Mutating a minibinder against a VapC family toxin

The target was a VapC family toxin from a type II toxin-antitoxin system in an unclassified Azospirillum. The binding site spanned a largely helical surface and its adjoining loops.

Target sequence: MTCVIDASVALKWFVDEEGSLRARSLVASGMDLIAPDLVVAEVCNAAWRLVRVNVLPEGEEVRIANRIGLAFSRLWPLDGLAPLAVSMARELGHPIYDCFYLALAEREMCRVATADLRFIERVAGSPWQDRIVHLEAFPA

Starting binder, 69 residues: MDKFKRRVKFLLENPNITREEARKLVEAFLKLAKDDPKKEKIVLEIVKDKLGGISEEEFKKIIEEVKKQ

The two are predicted to dock like this:
């Protein structure tokens, strides 16, 4: 079984916050975890910001950068996803970065696991409403 | 095998993991191992390094509990 992981869930692997135990359980679940390679940029940027505001210790952003790819069965290049991601962004009126995750889920006939309720709400009622699911739907 | 070992190390080499969380993750990985002795050995070796030397007897008990579900 395959699942697309967005940056909101992947960041929880490295920080102790709500949903972190559930996000880590996904890694031990036996599912194939995939994402657009954009996830690396997003997680690294989030980690860098958290260090700047003293939520994470100095150096942790480097450790995260070295480890983020290890949890994934595959990271997909953005180039092949871009036409569908743009089409989705136009229909949803939603920022294109999130739509790359949704495009991968559509292409791979699976779902995005996300902790971002606004993303879920934007996709609701669209043709892709069944391609996204909140992290809380997975067992801890 | 490379993917399995990588995921075990990824989760259990977290410096902030509690002993209780580590035990739950070990149980999940042992379920995933499906009685493969090579995979079980990988989990044991990493646990010994991270949890302060769980004994082979304690590990065998965890394996038996997992098999019972």
């Amino acid at each position: 079984m395959t699942c697309v992981i967005d940056a909101s869930v992947a960041l929880k692997w490295f920080v102790d916050e709500e949903g972190s135990l559930r996000a880590r359980s996904l890694v031990a679940s036996g599912m194939d975890l995939i994402a657009p390679d954009l996830v690396v940029a997003e997680v690294c940027n989030a980690a860098w910001r958290l260090v700047r505001v003293n939520v994470l210790p100095e150096g942790e952003e480097v450790r995260i950068a070295n480890r983020i790819g290890l949890a994934f069965s595959r990271l997909w290049p953005l180039d092949g996803l871009a036409p569908l991601a743009v089409s989705m962004a136009r229909e949803l009126g939603h920022p294109i970065y999130d739509c790359f995750y949704l495009a991968l889920a559509e292409r791979e006939m699976c779902r995005v696991a996300t902790a971002d309720l606004r993303f879920i709400e934007r996709v609701a009622g669209s043709p892709w409403q069944d391609r996204i699911v909140h992290l809380e739907a997975f067992p801890a | 095998m490379d993917k399995f070992k990588r995921r075990v190390k990824f989760l259990l080499e977290n410096p902030n993991i509690t002993r209780e969380e580590a035990r739950k993750l070990v149980e999940a990985f042992l379920k995933l191992a499906k009685d493969d002795p090579k995979k079980e050995k990988i989990v044991l070796e990493i646990v010994k390094d991270k949890l302060g030397g769980i004994s082979e007897e304690e590990f065998k008990k965890i394996i038996e509990e997992v098999k019972k579900q």

The site offered hydrophobic side chains (W13, F14, L21, V27, L70), small residues (A28, G30, A71, S73) and arginines (R24, R63, R67). The binder met it with its first two helices. All structures and outcomes here were computed, and none has been checked by experiment. Each mutant of the binder was made from, and compared with, the parent sequence, meaning the best design up to that point.

1. After L11F/F29A, the predicted affinity for the target was far lower. Binder L11, in helix 1, had rested against target R24, V27 and A28, while binder F29, in helix 2, covered target A28. The mutant could not be placed reliably. Crowding at position 11 or lost packing at 29 could have been responsible.

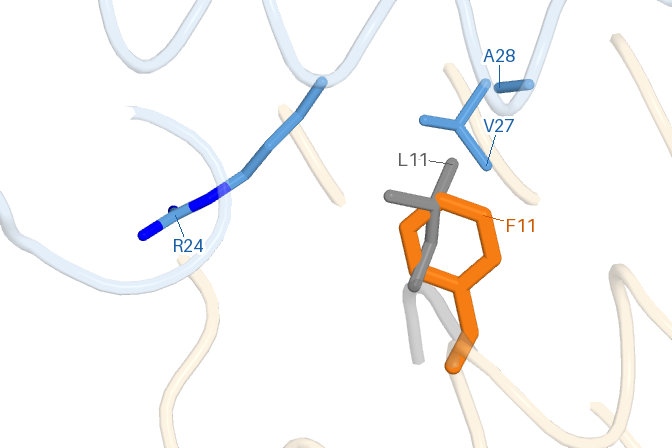
L11F beside target R24, V27 and A28, with the old side chain gray, the new one orange and target residues blue. Dashes in these pictures mark polar contacts in a single prediction; the text counts only contacts that most of the models share.

2. R7K/N16A brought a gain in predicted affinity and became the parent sequence. In helix 1, K7 kept the arginine's packing against target V27 and its hydrogen bond to the target M31 backbone, but gave up those to target V27 and S73. Loop position 16 only grazed the target before and after. Nearby, binder N14 gained a hydrogen bond to the target W13 backbone, and binder I17 settled against target R24. The loop may have been better seated, though neither mutation could be credited alone.

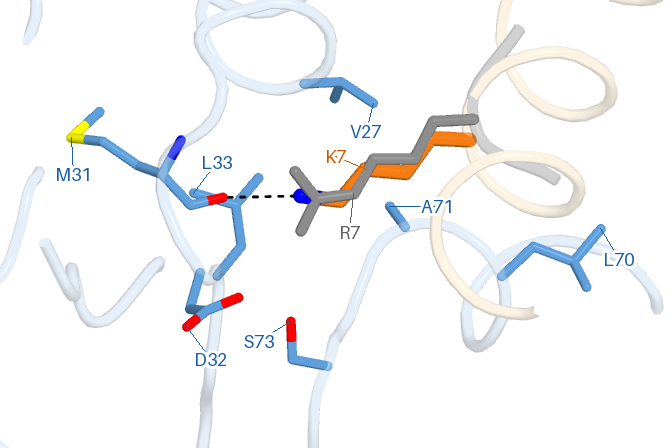
R7K with target V27, M31, A71 and S73.

3. As far as binding the target went, K7N/F29M was predicted to be highly detrimental. No dependable binding mode emerged. Asparagine may have been too short to reach the target M31 backbone as lysine had, and flexible methionine may have covered target A28 less well than a flat ring.

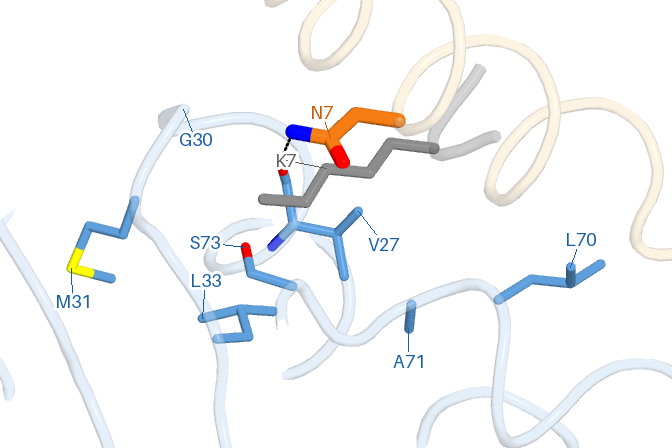
K7N with target V27, G30, M31 and L33.

4. With R6P/E21T, the modelled affinity was much lower. Binder R6 had lain against target L70 and hydrogen-bonded to the target F72 backbone. Binder E21 had contacted target L21 and formed a salt bridge with target R24. The mutant's placement was uncertain, but proline probably disturbed helix 1, and a short, neutral threonine in helix 2 could not supply the charge pair.

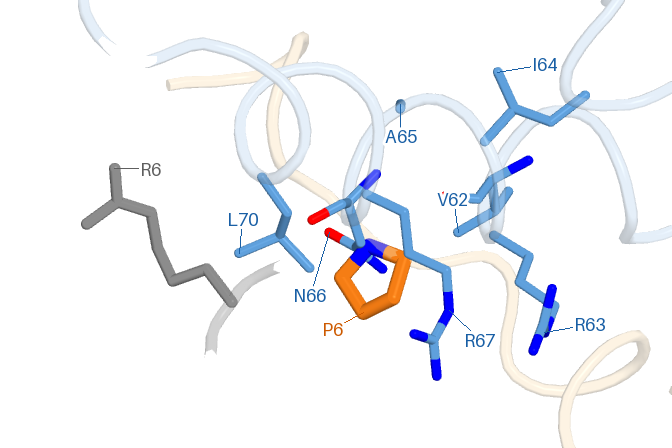
R6P laid onto the parent's pose, near target R63, R67 and L70.

5. E13D/L32G led to a large loss of predicted affinity. Binder E13, in helix 1, had only brushed target R63 and R67, whereas binder L32, in helix 2, had covered target A28, S29 and G30. Glycine removes that side chain and tends to loosen helices, making it a plausible culprit. However, there was no trustworthy complex to inspect, and E13D may have contributed.

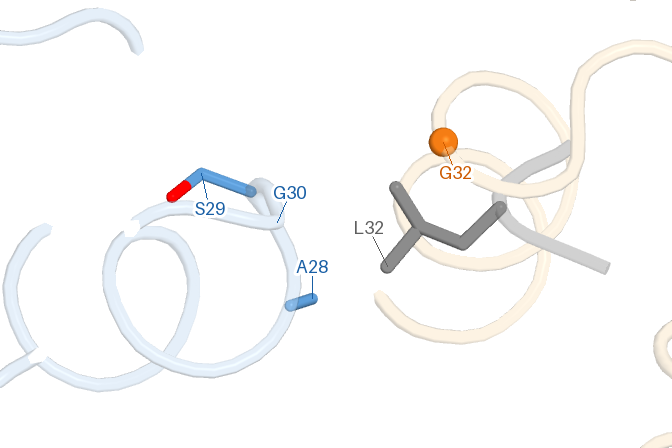
L32G beside target A28, S29 and G30.

6. For binding, K3L was predicted to be beneficial, and it was carried forward. Binder K3, early in helix 1, had formed a salt bridge with target D32 in the starting design, but in the parent sequence it hardly reached D32 or target S73. Leucine packed against S73, suggesting that a compact nonpolar contact was worth more here than a loosely engaged charge.

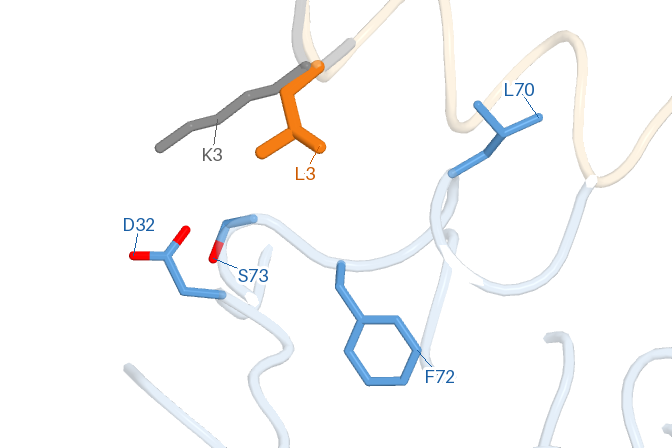
K3L with target D32, L70, F72 and S73.

7. After A28Y/F29V, the computed affinity was far lower. Both helix 2 positions had faced the target's own A28, the alanine lightly and the phenylalanine closely. The mutant added bulk at one and removed it at the other, and with no reliable bound structure the two effects could not be separated.

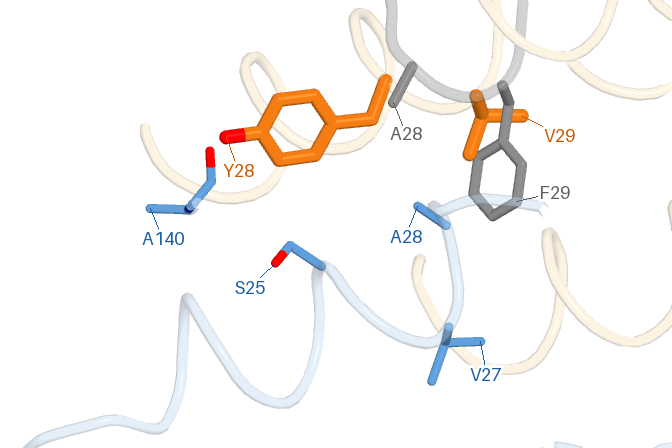
A28Y/F29V opposite target S25, V27, A28 and A140.

8. A28Y alone produced a large loss of predicted affinity. The tyrosine packed against target S25, A28 and A140 and hydrogen-bonded to the A140 backbone. Meanwhile, binder L3 lost its contact with target S73, and binder L32 lost target S29. The large ring seemed to win local contacts by shifting the rest of the interface.

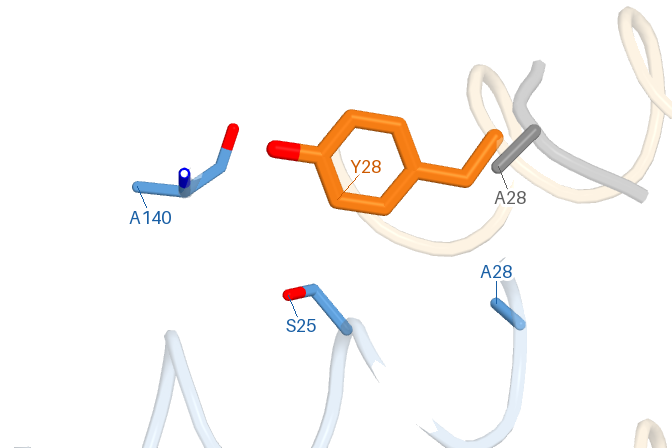
A28Y with target S25, A28 and A140.

9. L25N was detrimental to predicted binding. In helix 2, the leucine had skimmed target R24, S25 and A28, and asparagine kept only a faint contact with the last. Being polar and less suited to helices, it may have weakened the nonpolar support behind the binding face.

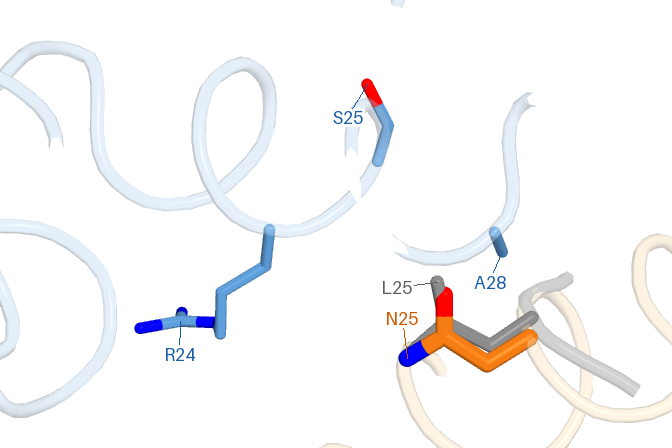
L25N near target R24, S25 and A28.

10. Following A16E/E21G, the expected affinity was much lower. Binder A16 had made only glancing contacts with target F14 and R24, while E21 had provided packing and the salt bridge to target R24. The mutant found no convincing position on the target. This second setback involving binder E21 suggested that the glutamate mattered, though each came with another mutation.

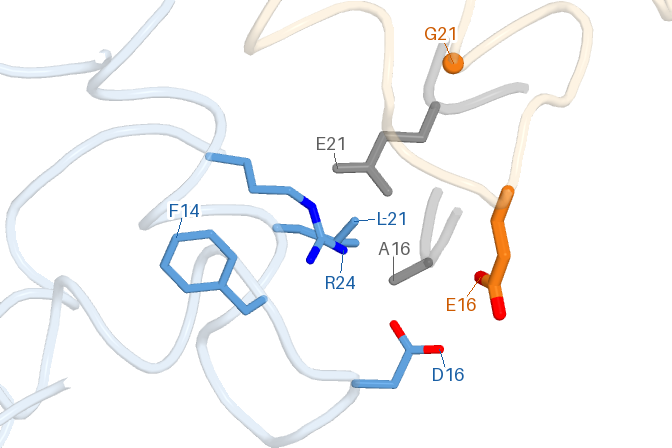
A16E/E21G laid onto the parent's pose, with target F14, D16, L21 and R24.

11. L11W/A28F gave a steep loss of predicted affinity. Binder L11 had fitted against target R24 and V27, and binder A28 had just reached target A28. The new contacts could not be established, but either ring may have been too large, in keeping with the earlier aromatic mutations at both positions.

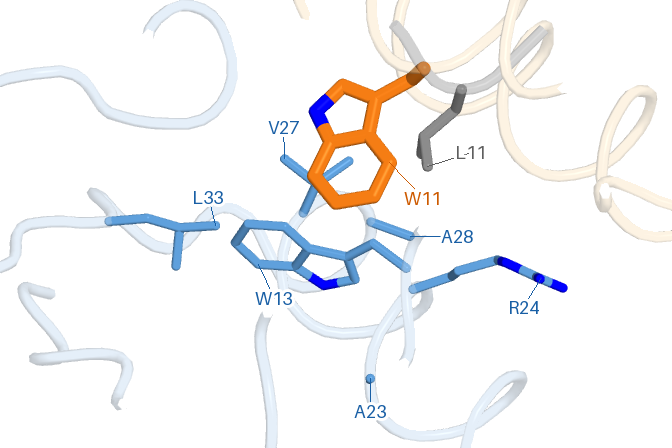
L11W among target W13, R24, V27 and A28.

12. As for binding the target, A28H was predicted to be detrimental. Histidine extended from helix 2 toward target S25, A28 and A140 without packing firmly against any. The penalty was smaller than for tyrosine, consistent with a position that tolerated bulk poorly.

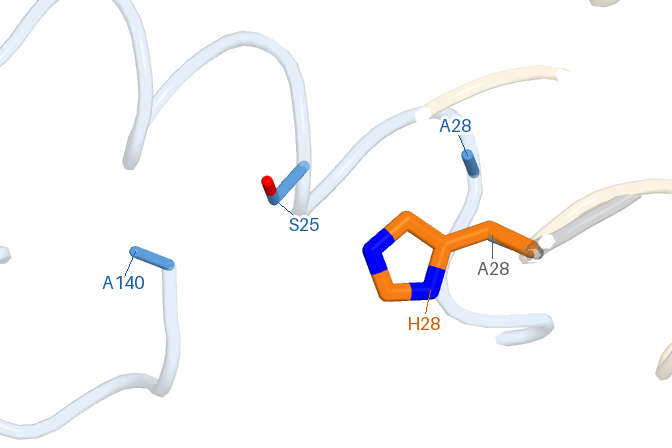
A28H with target S25, A28 and A140.

13. After F10L/E20A, the predicted affinity was higher, and this mutant became the parent sequence. In helix 1, L10 kept the phenylalanine's packing against target W13, F14, V27, R67 and A71 and added target L70, although a backbone hydrogen bond to R67 disappeared. Binder K7 also gained contact with target A71. The smaller, branched side chain may have let the helix fit this hydrophobic patch more closely. Binder position 20 had no lasting target contact either way, but alanine could have helped by stabilizing helix 2.

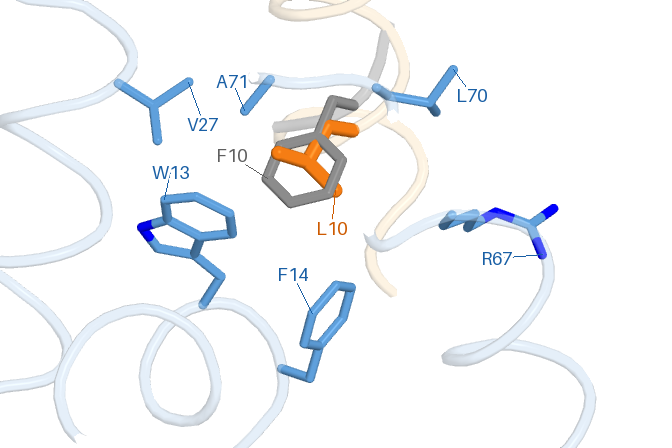
F10L among target W13, F14, V27, R67, L70 and A71.

14. E65D left predicted affinity roughly at parity and was not kept. Neither side chain engaged the target from this position in helix 4, and the mutation preserved the negative charge.

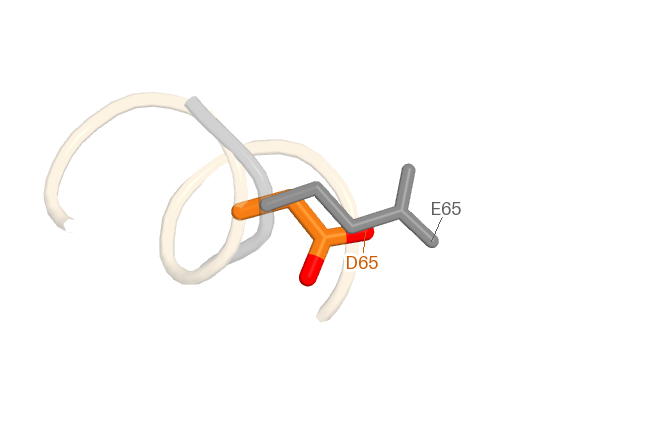
E65D, with no target residue close enough to draw.

15. In terms of modelled binding, D2S/I63L was about neutral, so the parent sequence stayed. Binder position 2, in the opening loop, and position 63, in helix 4, made no persistent target contact before or after, which probably explained the indifference.

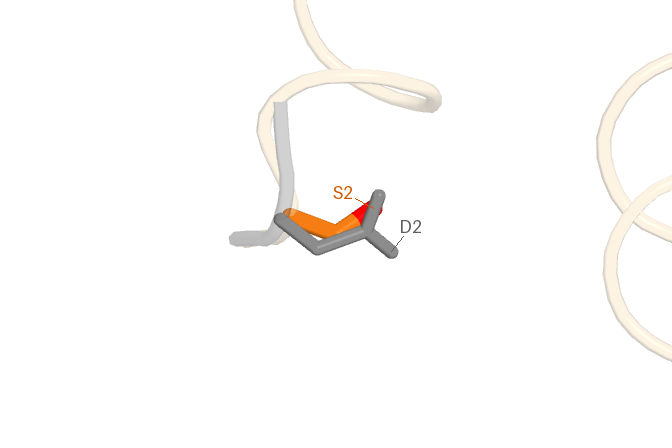
D2S, with no target residue near enough to show.

16. With L11P/L25H, the predicted affinity was far lower. Binder L11 had packed against target R24 and V27, and binder L25 had lightly touched target R24 and A28. No credible complex was obtained. Proline likely cost both packing and the regular shape of helix 1, while histidine put a polar group where asparagine had already fared poorly.

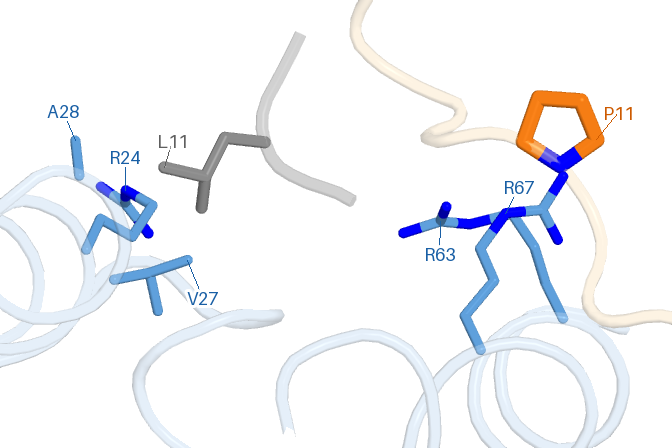
L11P laid onto the parent's pose, near target R24, V27 and A28.

The best design was mutant 13, which carried K3L/R7K/F10L/N16A/E20A. It was predicted to bind far better than the starting design, with a confidently modelled interface.

Final sequence: MDLFKRKVKLLLENPAITRAEARKLVEAFLKLAKDDPKKEKIVLEIVKDKLGGISEEEFKKIIEEVKKQ

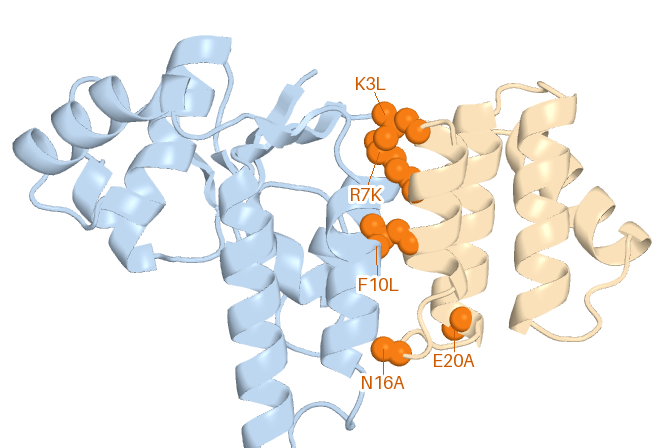
The final complex, with the target pale blue, the binder pale orange and side chains that differ from the start as orange spheres.

Against this target, the predictions favored medium-sized hydrophobic side chains along binder helix 1: L10 in the patch around target W13, F14, V27 and L70, L11 against target R24 and V27, and L3 on target S73. Beside them, long basic side chains donated hydrogen bonds to the target backbone, binder R6 to target L70 and F72, and binder K7 to target M31. In the binder's loop, N14 bonded to the target W13 backbone, while P15 and I17 rested on target R63 and R24, respectively.

On helix 2, the favored arrangement was an acidic E21 paired with target R24, a nonpolar L25, a small residue at 28, and hydrophobic F29 and L32 over the target's A28 to G30 stretch. Single mutations argued against rings at binder position 28 and asparagine at 25. Less directly, double mutants argued against proline in helix 1, aromatics at 11, asparagine at 7, and trimming the side chains at 21, 29 or 32.